# Changing a minibinder against an Oryzomicrobium DNA transformation protein

The target is a DNA transformation protein from Oryzomicrobium, or possibly one domain of it.

Target sequence: MPDDDLTWLLDRLAPLGRVSARRMFGSRGLYCDGVFFAIYSDGQLYLKADDGNRDDFTRLGLTPLTFQAPSGRVQVLPYYPLPDEAADDDGALWRWCRSAIAAGLRRGRPTPGQRGRHRTATADPT

Starting minibinder: SLDEIVEQLLDFIDQSHEDREFSLVLPGVNLLAKLMRKNKVKEKFHREFRELMTRIYREDKEDPFVQEAKKVFEDNGLSLLN

Computed backbone of the complex, before any changes:
């Protein structure tokens, strides 16, 4: 069965630009024109935040994703759930996603380059 | 399979770093480091992970998530390359 929920979401987001998804071990990372702006996991959209838009989420009582390190320290991940107003309102959806895209743009685009383990395309001789 | 899970985690860590989403590097490193501590994995994966973590640290060692990822990496018995 195709992933109709993600496909439907990508169709709804098409007005934002070239929206694409990449696999991210158990979830999907969403990009608009190459800018990472959201995580899609278990039917939920989590939007990138920074100092420029965080207050918009916290004002609604939303809390970010967290990660509990082995030391017991809880690390805050800068991604907030899509606000409920966007569930049935495309205009609200686009406004919130544009806010996340802006946070991604303030971070800066990834530097083009041949970094990462996949950039050495030859198998090791052995 | 275990090999497929390890490869997916390595890809996730690498892609998160390339995207400059350093906050996602930490949970990825934690999951893979613990998986390798609890399971026998092929030596090539240990080397690949050490190479990946070394590059991430050398490029972005000032980032707090990268610093914490390095601590988790080392706490699970792994070491960076020289």
């Amino acid at each position: 069965m195709p992933d109709d929920d993600l496909t439907w979401l990508l169709d709804r987001l098409a007005p934002l630009g070239r929206v694409s998804a990449r696999r991210m071990f158990g979830s999907r990372g969403l990009y608009c024109d190459g800018v990472f702006f959201a995580i899609y996991s278990d039917g939920q959209l989590y939007l990138k935040a920074d100092d420029g838009n965080r207050d918009d989420f916290t004002r609604l009582g939303l809390t970010p994703l967290t990660f509990q390190a082995p030391s017991g320290r809880v690390q805050v991940l800068p991604y907030y759930p899509l606000p409920d107003e966007a569930a049935d309102d495309d205009g609200a959806l686009w406004r919130w996603c544009r806010s996340a895209i802006a946070a991604g743009l303030r971070r800066g685009r990834p530097t083009p380059g041949q970094r990462g383990r996949h950039r050495t395309a030859t198998a090791d001789p052995t | 399979s275990l090999d497929e899970i390890v490869e997916q985690l390595l890809d996730f860590i690498d892609q998160s770093h390339e995207d400059r989403e350093f906050s996602l590097v930490l949970p990825g490193v934690n999951l893979l480091a613990k998986l390798m501590r609890k399971n026998k994995v092929k030596e090539k994966f240990h080397r690949e992970f050490r190479e990946l973590m070394t590059r991430i640290y050398r490029e972005d060692k000032e980032d707090p998530f990268v610093q914490e990822a390095k601590k988790v990496f080392e706490d699970n018995g792994l070491s960076l390359l020289n």

All structures and binding effects described here are computed predictions, not measurements.

## L10W/E18W

The mutant L10W/E18W has about the same predicted affinity as the starting design, which remains the incumbent. Both positions lie in the binder's first helix. Neither leucine nor tryptophan at position 10 keeps contact with the target. E18 only grazes the target's P110, R115 and G116, whereas W18 rests against its P110, T111 and R115. This stretch near the target's C-terminus is rich in proline, glycine and arginine and may be too flexible to reward extra contact.

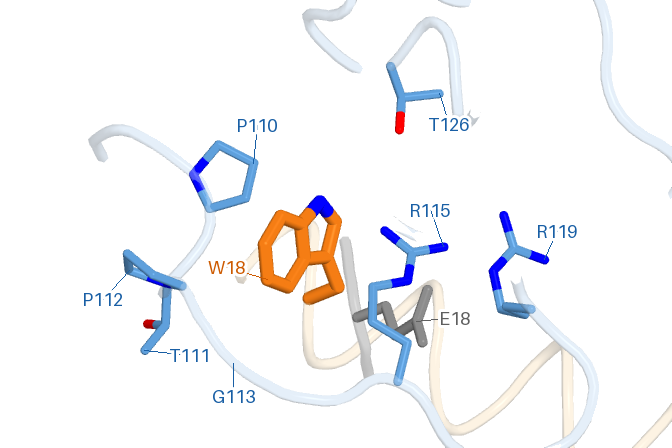
E18W is shown near the target's P110, T111 and R115, with the old side chain gray, the new one orange and target residues blue. In every panel, a dashed line is a polar contact in that particular model; the text follows the consensus of the predictions, so the two can differ.

## Q15M/N30Y

Q15M/N30Y is predicted to be tolerated, with no real gain, and the incumbent stays. In helix 1, Q15 brushes the target's R22 and Y31, and M15 settles more fully against R22. In helix 2, Y30 meets the same target residues as N30, namely F67 and P70, while the binder's E68 picks up contact with the target's A69. The larger, less polar side chains seem mostly to revisit surface already within reach.

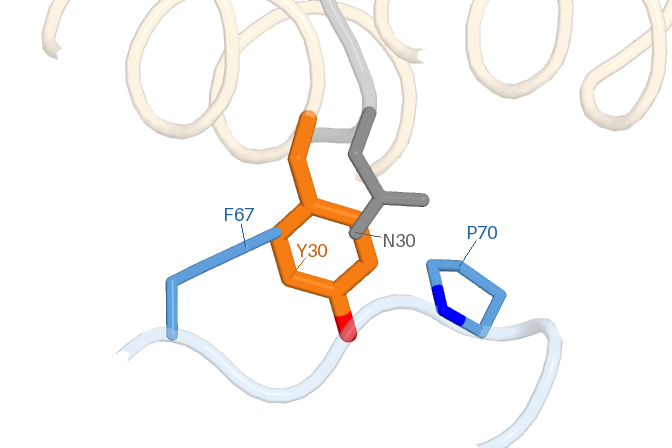
N30Y is shown beside the target's F67 and P70.

## D14L

The calculation is indifferent to D14L, so it is not kept. Neither aspartate nor leucine at this helix 1 position engages the target consistently, which probably leaves the new hydrophobic group nothing to bury itself against. Elsewhere, the binder's E68 exchanges its salt bridge with the target's R73 for contact with A69.

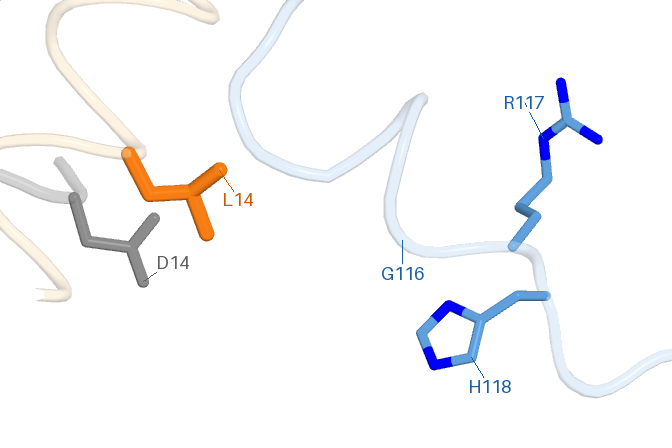
D14L is shown with the target's G116, R117 and H118.

## E21Y/V72A

E21Y/V72A is predicted to be severely damaging and is discarded. In the incumbent, E21 sits in the loop between helices 1 and 2. It lies against the target's F36, forms a salt bridge with K48 and hydrogen-bonds to Y79. The binder's V72, in helix 4, touches the target's P70.

The mutant cannot be placed reliably on the target, so its contacts are unknown. Tyrosine removes the charge that pairs with K48, and alanine shortens the side chain that reaches P70, but this mutant alone cannot separate the two effects.

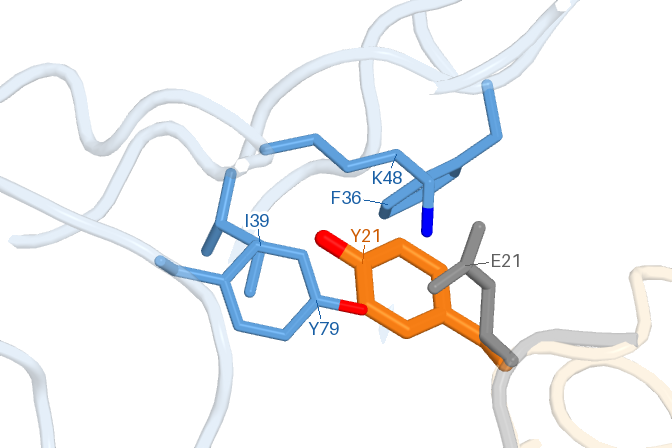
E21Y is shown among the target's F36, I39, K48 and Y79, with the mutant laid onto the earlier design's pose.

## E18L/E59Q

Predicted affinity hardly moves with E18L/E59Q, and the starting design is still the incumbent. L18 keeps only a glancing contact with the target's P110, while position 59, in helix 3, stays clear of the target before and after. The binder's D14 gains contact with the target's R117. Both lost negative charges were without a firm target partner, which may explain why they are not missed.

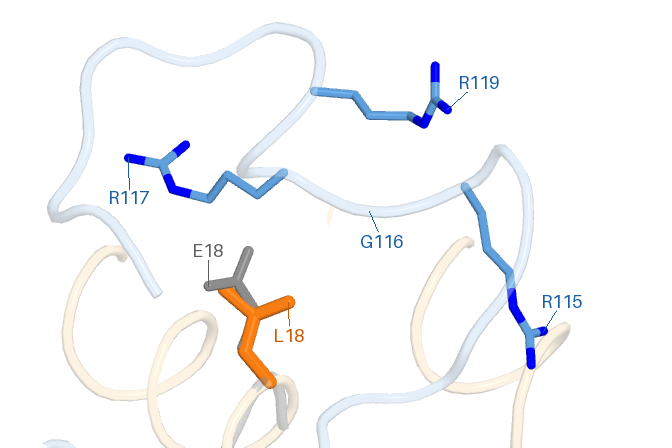
E18L is shown near the target's R115, G116, R117 and R119.

## I5M/N30Q

The calculation strongly favors I5M/N30Q, and this mutant becomes the incumbent. In helix 1, I5 leans on the target's F25, but M5 holds no consistent contact in this model. Position 30 gives up the target's F67 and P70 and instead hydrogen-bonds to its Q75, plausibly because glutamine carries its amide one carbon farther than asparagine.

Other contacts shift too. The binder's L31 gains the target's F67, while L26 loses F67, F65 loses L77 and V72 loses P70. This suggests that the binder sits a little differently, although the contacts do not fully explain so large a gain, and neither change can take the credit alone.

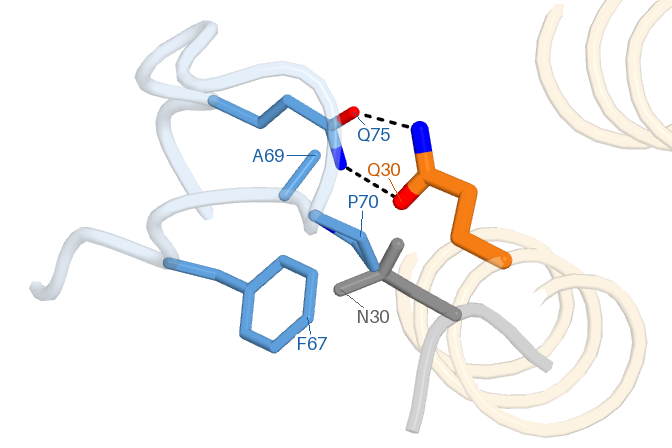
N30Q is shown with the target's F67, A69, P70 and Q75.

## F12Y/D19N

Predicted affinity is far lower for F12Y/D19N, so the incumbent stands. Both changes are in helix 1 and look conservative. Y12 contacts the target's M24 and F25 just as F12 does, but brings a hydroxyl to a nonpolar patch. N19 retains the hydrogen bond and packing with the target's Y31 and adds F36, yet the backbone hydrogen bond from position 19 to the target's R107 disappears.

The binder's Q15 gains a hydrogen bond to the backbone of the target's R23, and Q30 trades its bond to Q75 for contact with F67. The penalty could come from burying the hydroxyl, from removing a negative charge near a basic surface, or from both.

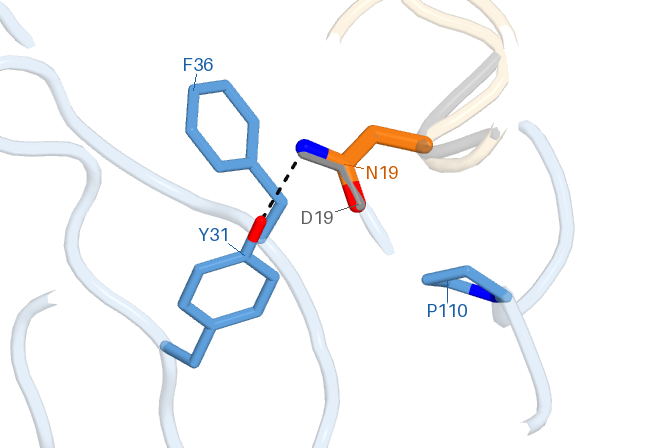
D19N is shown near the target's Y31, F36 and P110, with the old binder laid onto the new pose.

## E18K/K34H

E18K/K34H is computed to be favorable and takes over as the incumbent, with I5M/N30Q still in place. E18 has no lasting target contact at this stage, and K18 merely skims the target's R117. In helix 2, H34 lies against the target's P70, as K34 does. A histidine ring may suit the face of a proline better than a flexible, charged lysine, but the contacts give no clear explanation and the changes are not tested separately.

Meanwhile, the binder's Q30 moves against the target's A69 and lets go of Q75. That hydrogen bond therefore appears dispensable.

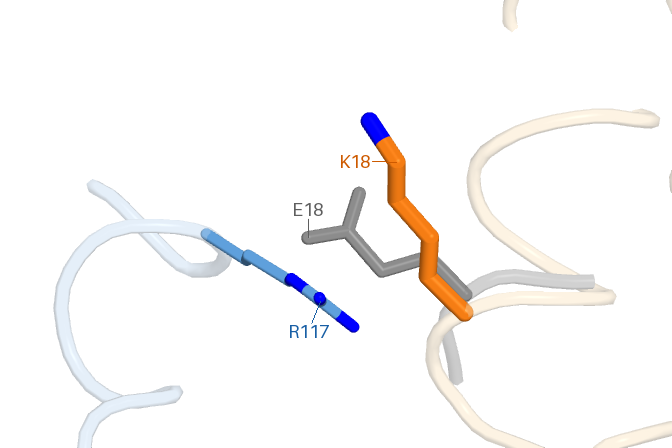
E18K is shown beside the target's R117.

## Q30W

Q30W is expected to hurt binding and is not carried forward. Where Q30 touches the target's A69, W30 spreads across F67, A69 and P70, but the binder's neighboring L31 loses its contact with P70. The bulky indole may crowd helix 2 out of its preferred seat. Since tyrosine was tolerated here in an earlier background, alongside Q15M, the result need not apply to every aromatic ring.

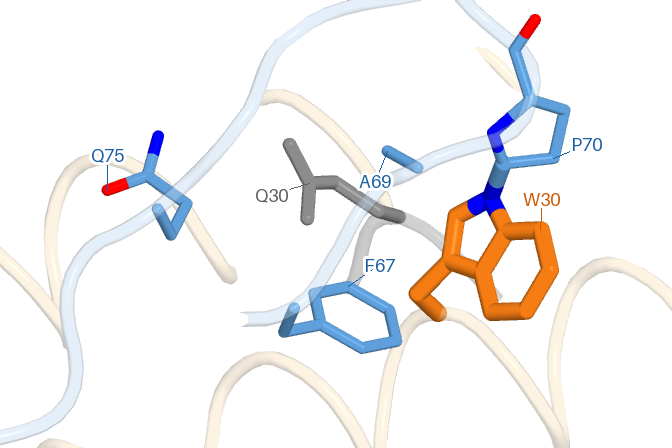
Q30W is shown with the target's F67, A69, P70 and Q75.

## F12W/Q30D

The calculation disfavors F12W/Q30D, leaving the incumbent in place. W12 meets the same target residues as F12, M24 and F25, so its extra bulk finds no new partner. D30 keeps the target's A69 and restores a hydrogen bond to Q75. The binder's P27 also gains contact with the target's L77, and its D75 forms a salt bridge with the target's R73.

These additions do not account for the decline. A poor fit for tryptophan, or the cost of stripping water from a carboxylate beside nonpolar residues, could outweigh them.

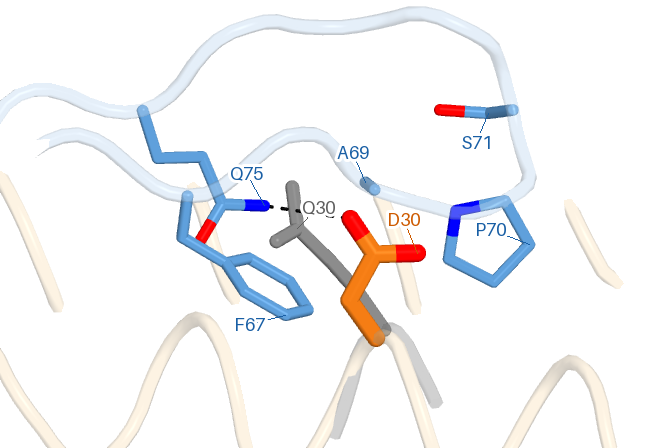
Q30D is shown near the target's F67, A69, P70, S71 and Q75.

## E21Y

On its own, E21Y is computed to be highly unfavorable, and it is dropped. Once again no dependable binding pose emerges. The incumbent's E21 lies along the target's F36 and K48, with its carboxylate pairing with K48 and accepting a hydrogen bond from Y79. Tyrosine is bulkier and cannot supply that charge. This change suffices to disrupt the modelled complex without V72A, which points to E21 as an anchor.

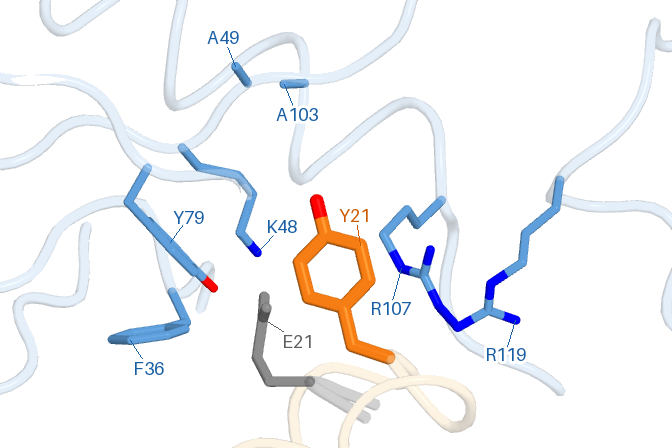
E21Y is shown with the target's F36, K48, Y79 and R107.

## S23K

With S23K, predicted affinity is lower, and the incumbent is retained. Position 23, at the start of helix 2, touches the target's P78 as either serine or lysine. Farther along the helix, however, Q30 loses the target's A69 and L31 loses its F25. A long, charged side chain may be hard to accommodate here, nudging the helix away from those partners.

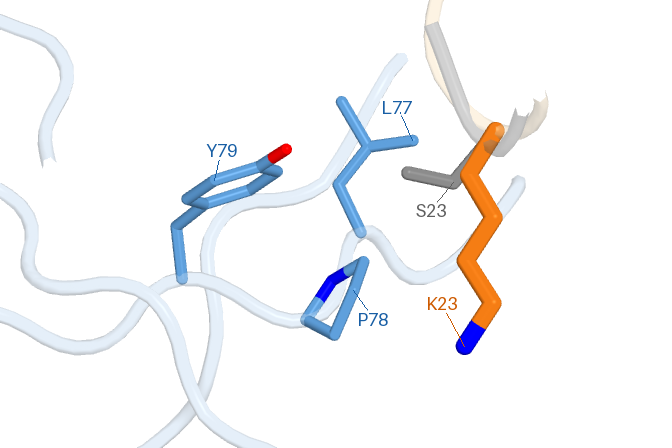
S23K is shown beside the target's L77, P78 and Y79.

## D11E/R20W

D11E/R20W is predicted to be damaging and is set aside. In helix 1, D11 lightly touches the target's R22, and the longer E11 loses even that. In the following loop, R20 has a faint contact with the target's R107, whereas W20 lies against R115 instead. Swapping these light contacts for one with the probably mobile tail may be a poor trade, though either change could be responsible.

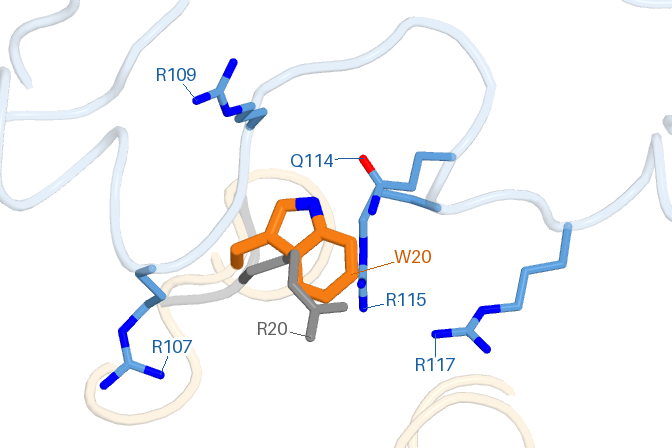
R20W is shown near the target's R107, R109, Q114, R115 and R117.

## P27V

P27V is predicted to be advantageous and becomes the incumbent, keeping the changes already adopted. In helix 2, P27 contacts the target's F67, while V27 reaches both F67 and L77. The binder's R20 also gains contact with the target's G108.

Valine's branched, nonpolar side chain suits this hydrophobic patch, and it restores a backbone NH that proline lacks, which may steady the helix. The gain belongs to this single change, although the split between packing and helix stability is uncertain.

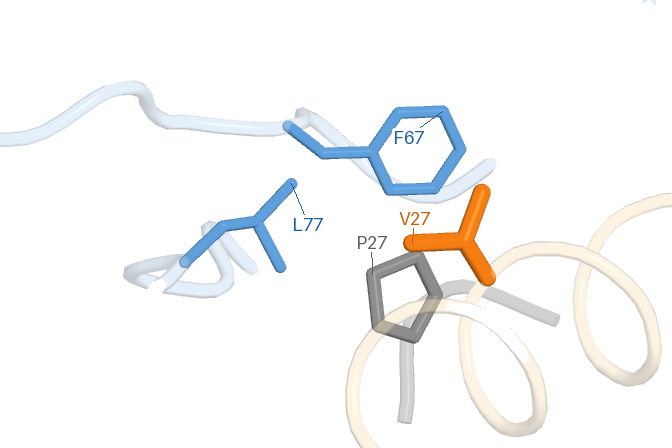
P27V is shown with the target's F67 and L77.

## L35V

L35V is computed to be neutral, so the incumbent keeps its leucine. Neither side chain at this helix 2 position makes a persistent target contact, and shortening it appears to leave the binding face undisturbed.

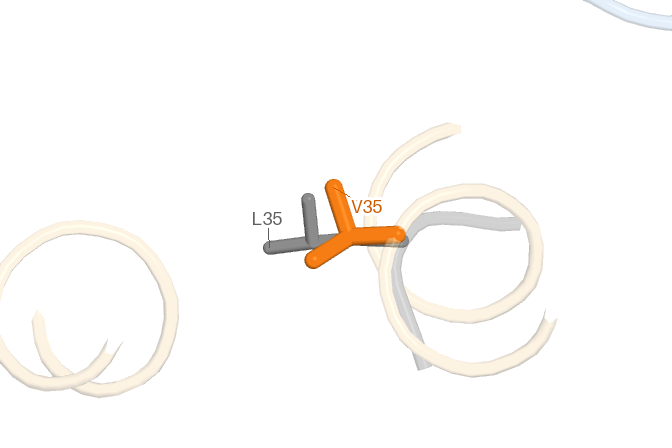
L35V is shown, with no target residue close enough to be drawn.

## M36V

M36V is expected neither to help nor to hurt, and it is not adopted. Like its neighbor in helix 2, position 36 stays off the target with either residue, which probably explains the indifference.

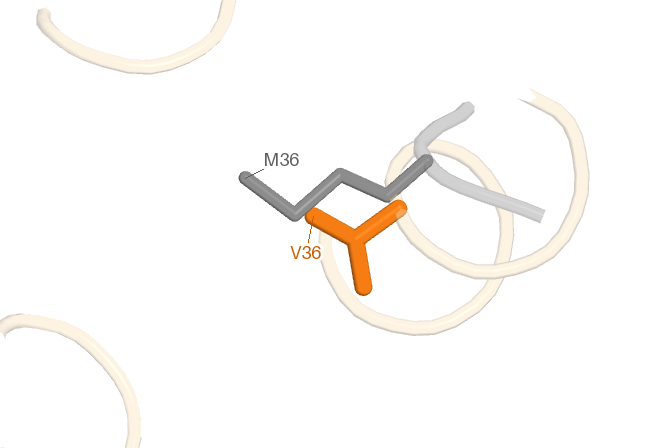
M36V is shown without target residues, as none lies near enough.

## P64K

The calculation shows no real preference for P64K over the incumbent, which stays. This helix 4 position lies away from the target as both proline and lysine. In contrast to position 27, replacing a proline here creates no new interface contact.

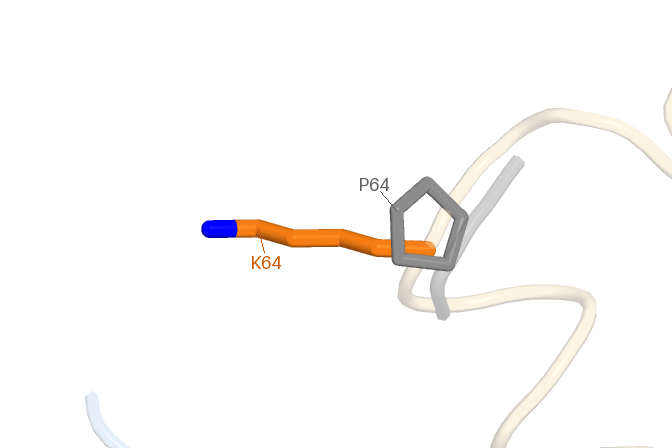
P64K is shown, with the target too distant to be drawn.

## The final design

The best design combines I5M/E18K/P27V/N30Q/K34H. Its predicted affinity is far higher than that of the starting design, and its interface is modelled with confidence.

Final sequence: SLDEMVEQLLDFIDQSHKDREFSLVLVGVQLLAHLMRKNKVKEKFHREFRELMTRIYREDKEDPFVQEAKKVFEDNGLSLLN

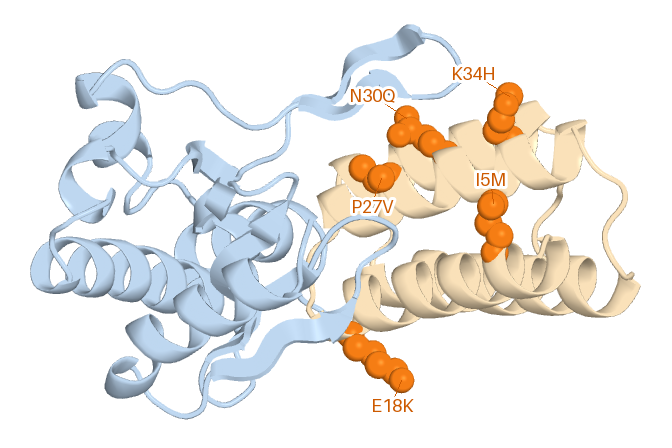
The whole final complex is shown with the target pale blue, the binder pale orange and side chains that differ from the start as orange spheres.

## What this target wants from a binder

The predictions most clearly favor keeping glutamate at binder position 21, against the target's F36 and bonded to K48 and Y79. Around it, the binder's D19 hydrogen-bonds to the target's Y31, R20 hydrogen-bonds with R107, and D11 and E68 form salt bridges with R22 and R73, respectively. Mutants that alter D19, or D11 and R20, fare worse, though always with more than one change involved.

Nonpolar side chains carry much of the remaining modelled interface. The binder's M5, L9 and L31 gather around the target's F25, F12 meets M24, and L24 fits against F36, I39 and Y79. Along helix 2, the calculations favor a small serine at 23 by the target's P78 and valine at 27 against F67 and L77. Glutamine at 30, by the target's F67 and A69, and histidine at 34, on its P70, also belong to favored mutants, although each arrived with a second change.

The predictions argue against tyrosine at binder position 21, lysine at 23 and tryptophan at 30, and less conclusively against aspartate at 30 or a larger ring at 12. Hydrophobic residues facing the target's tail bring no computed benefit, nor do the changes at 35, 36 and 64. What they favor is a preserved polar anchor flanked by closely fitting side chains of moderate size.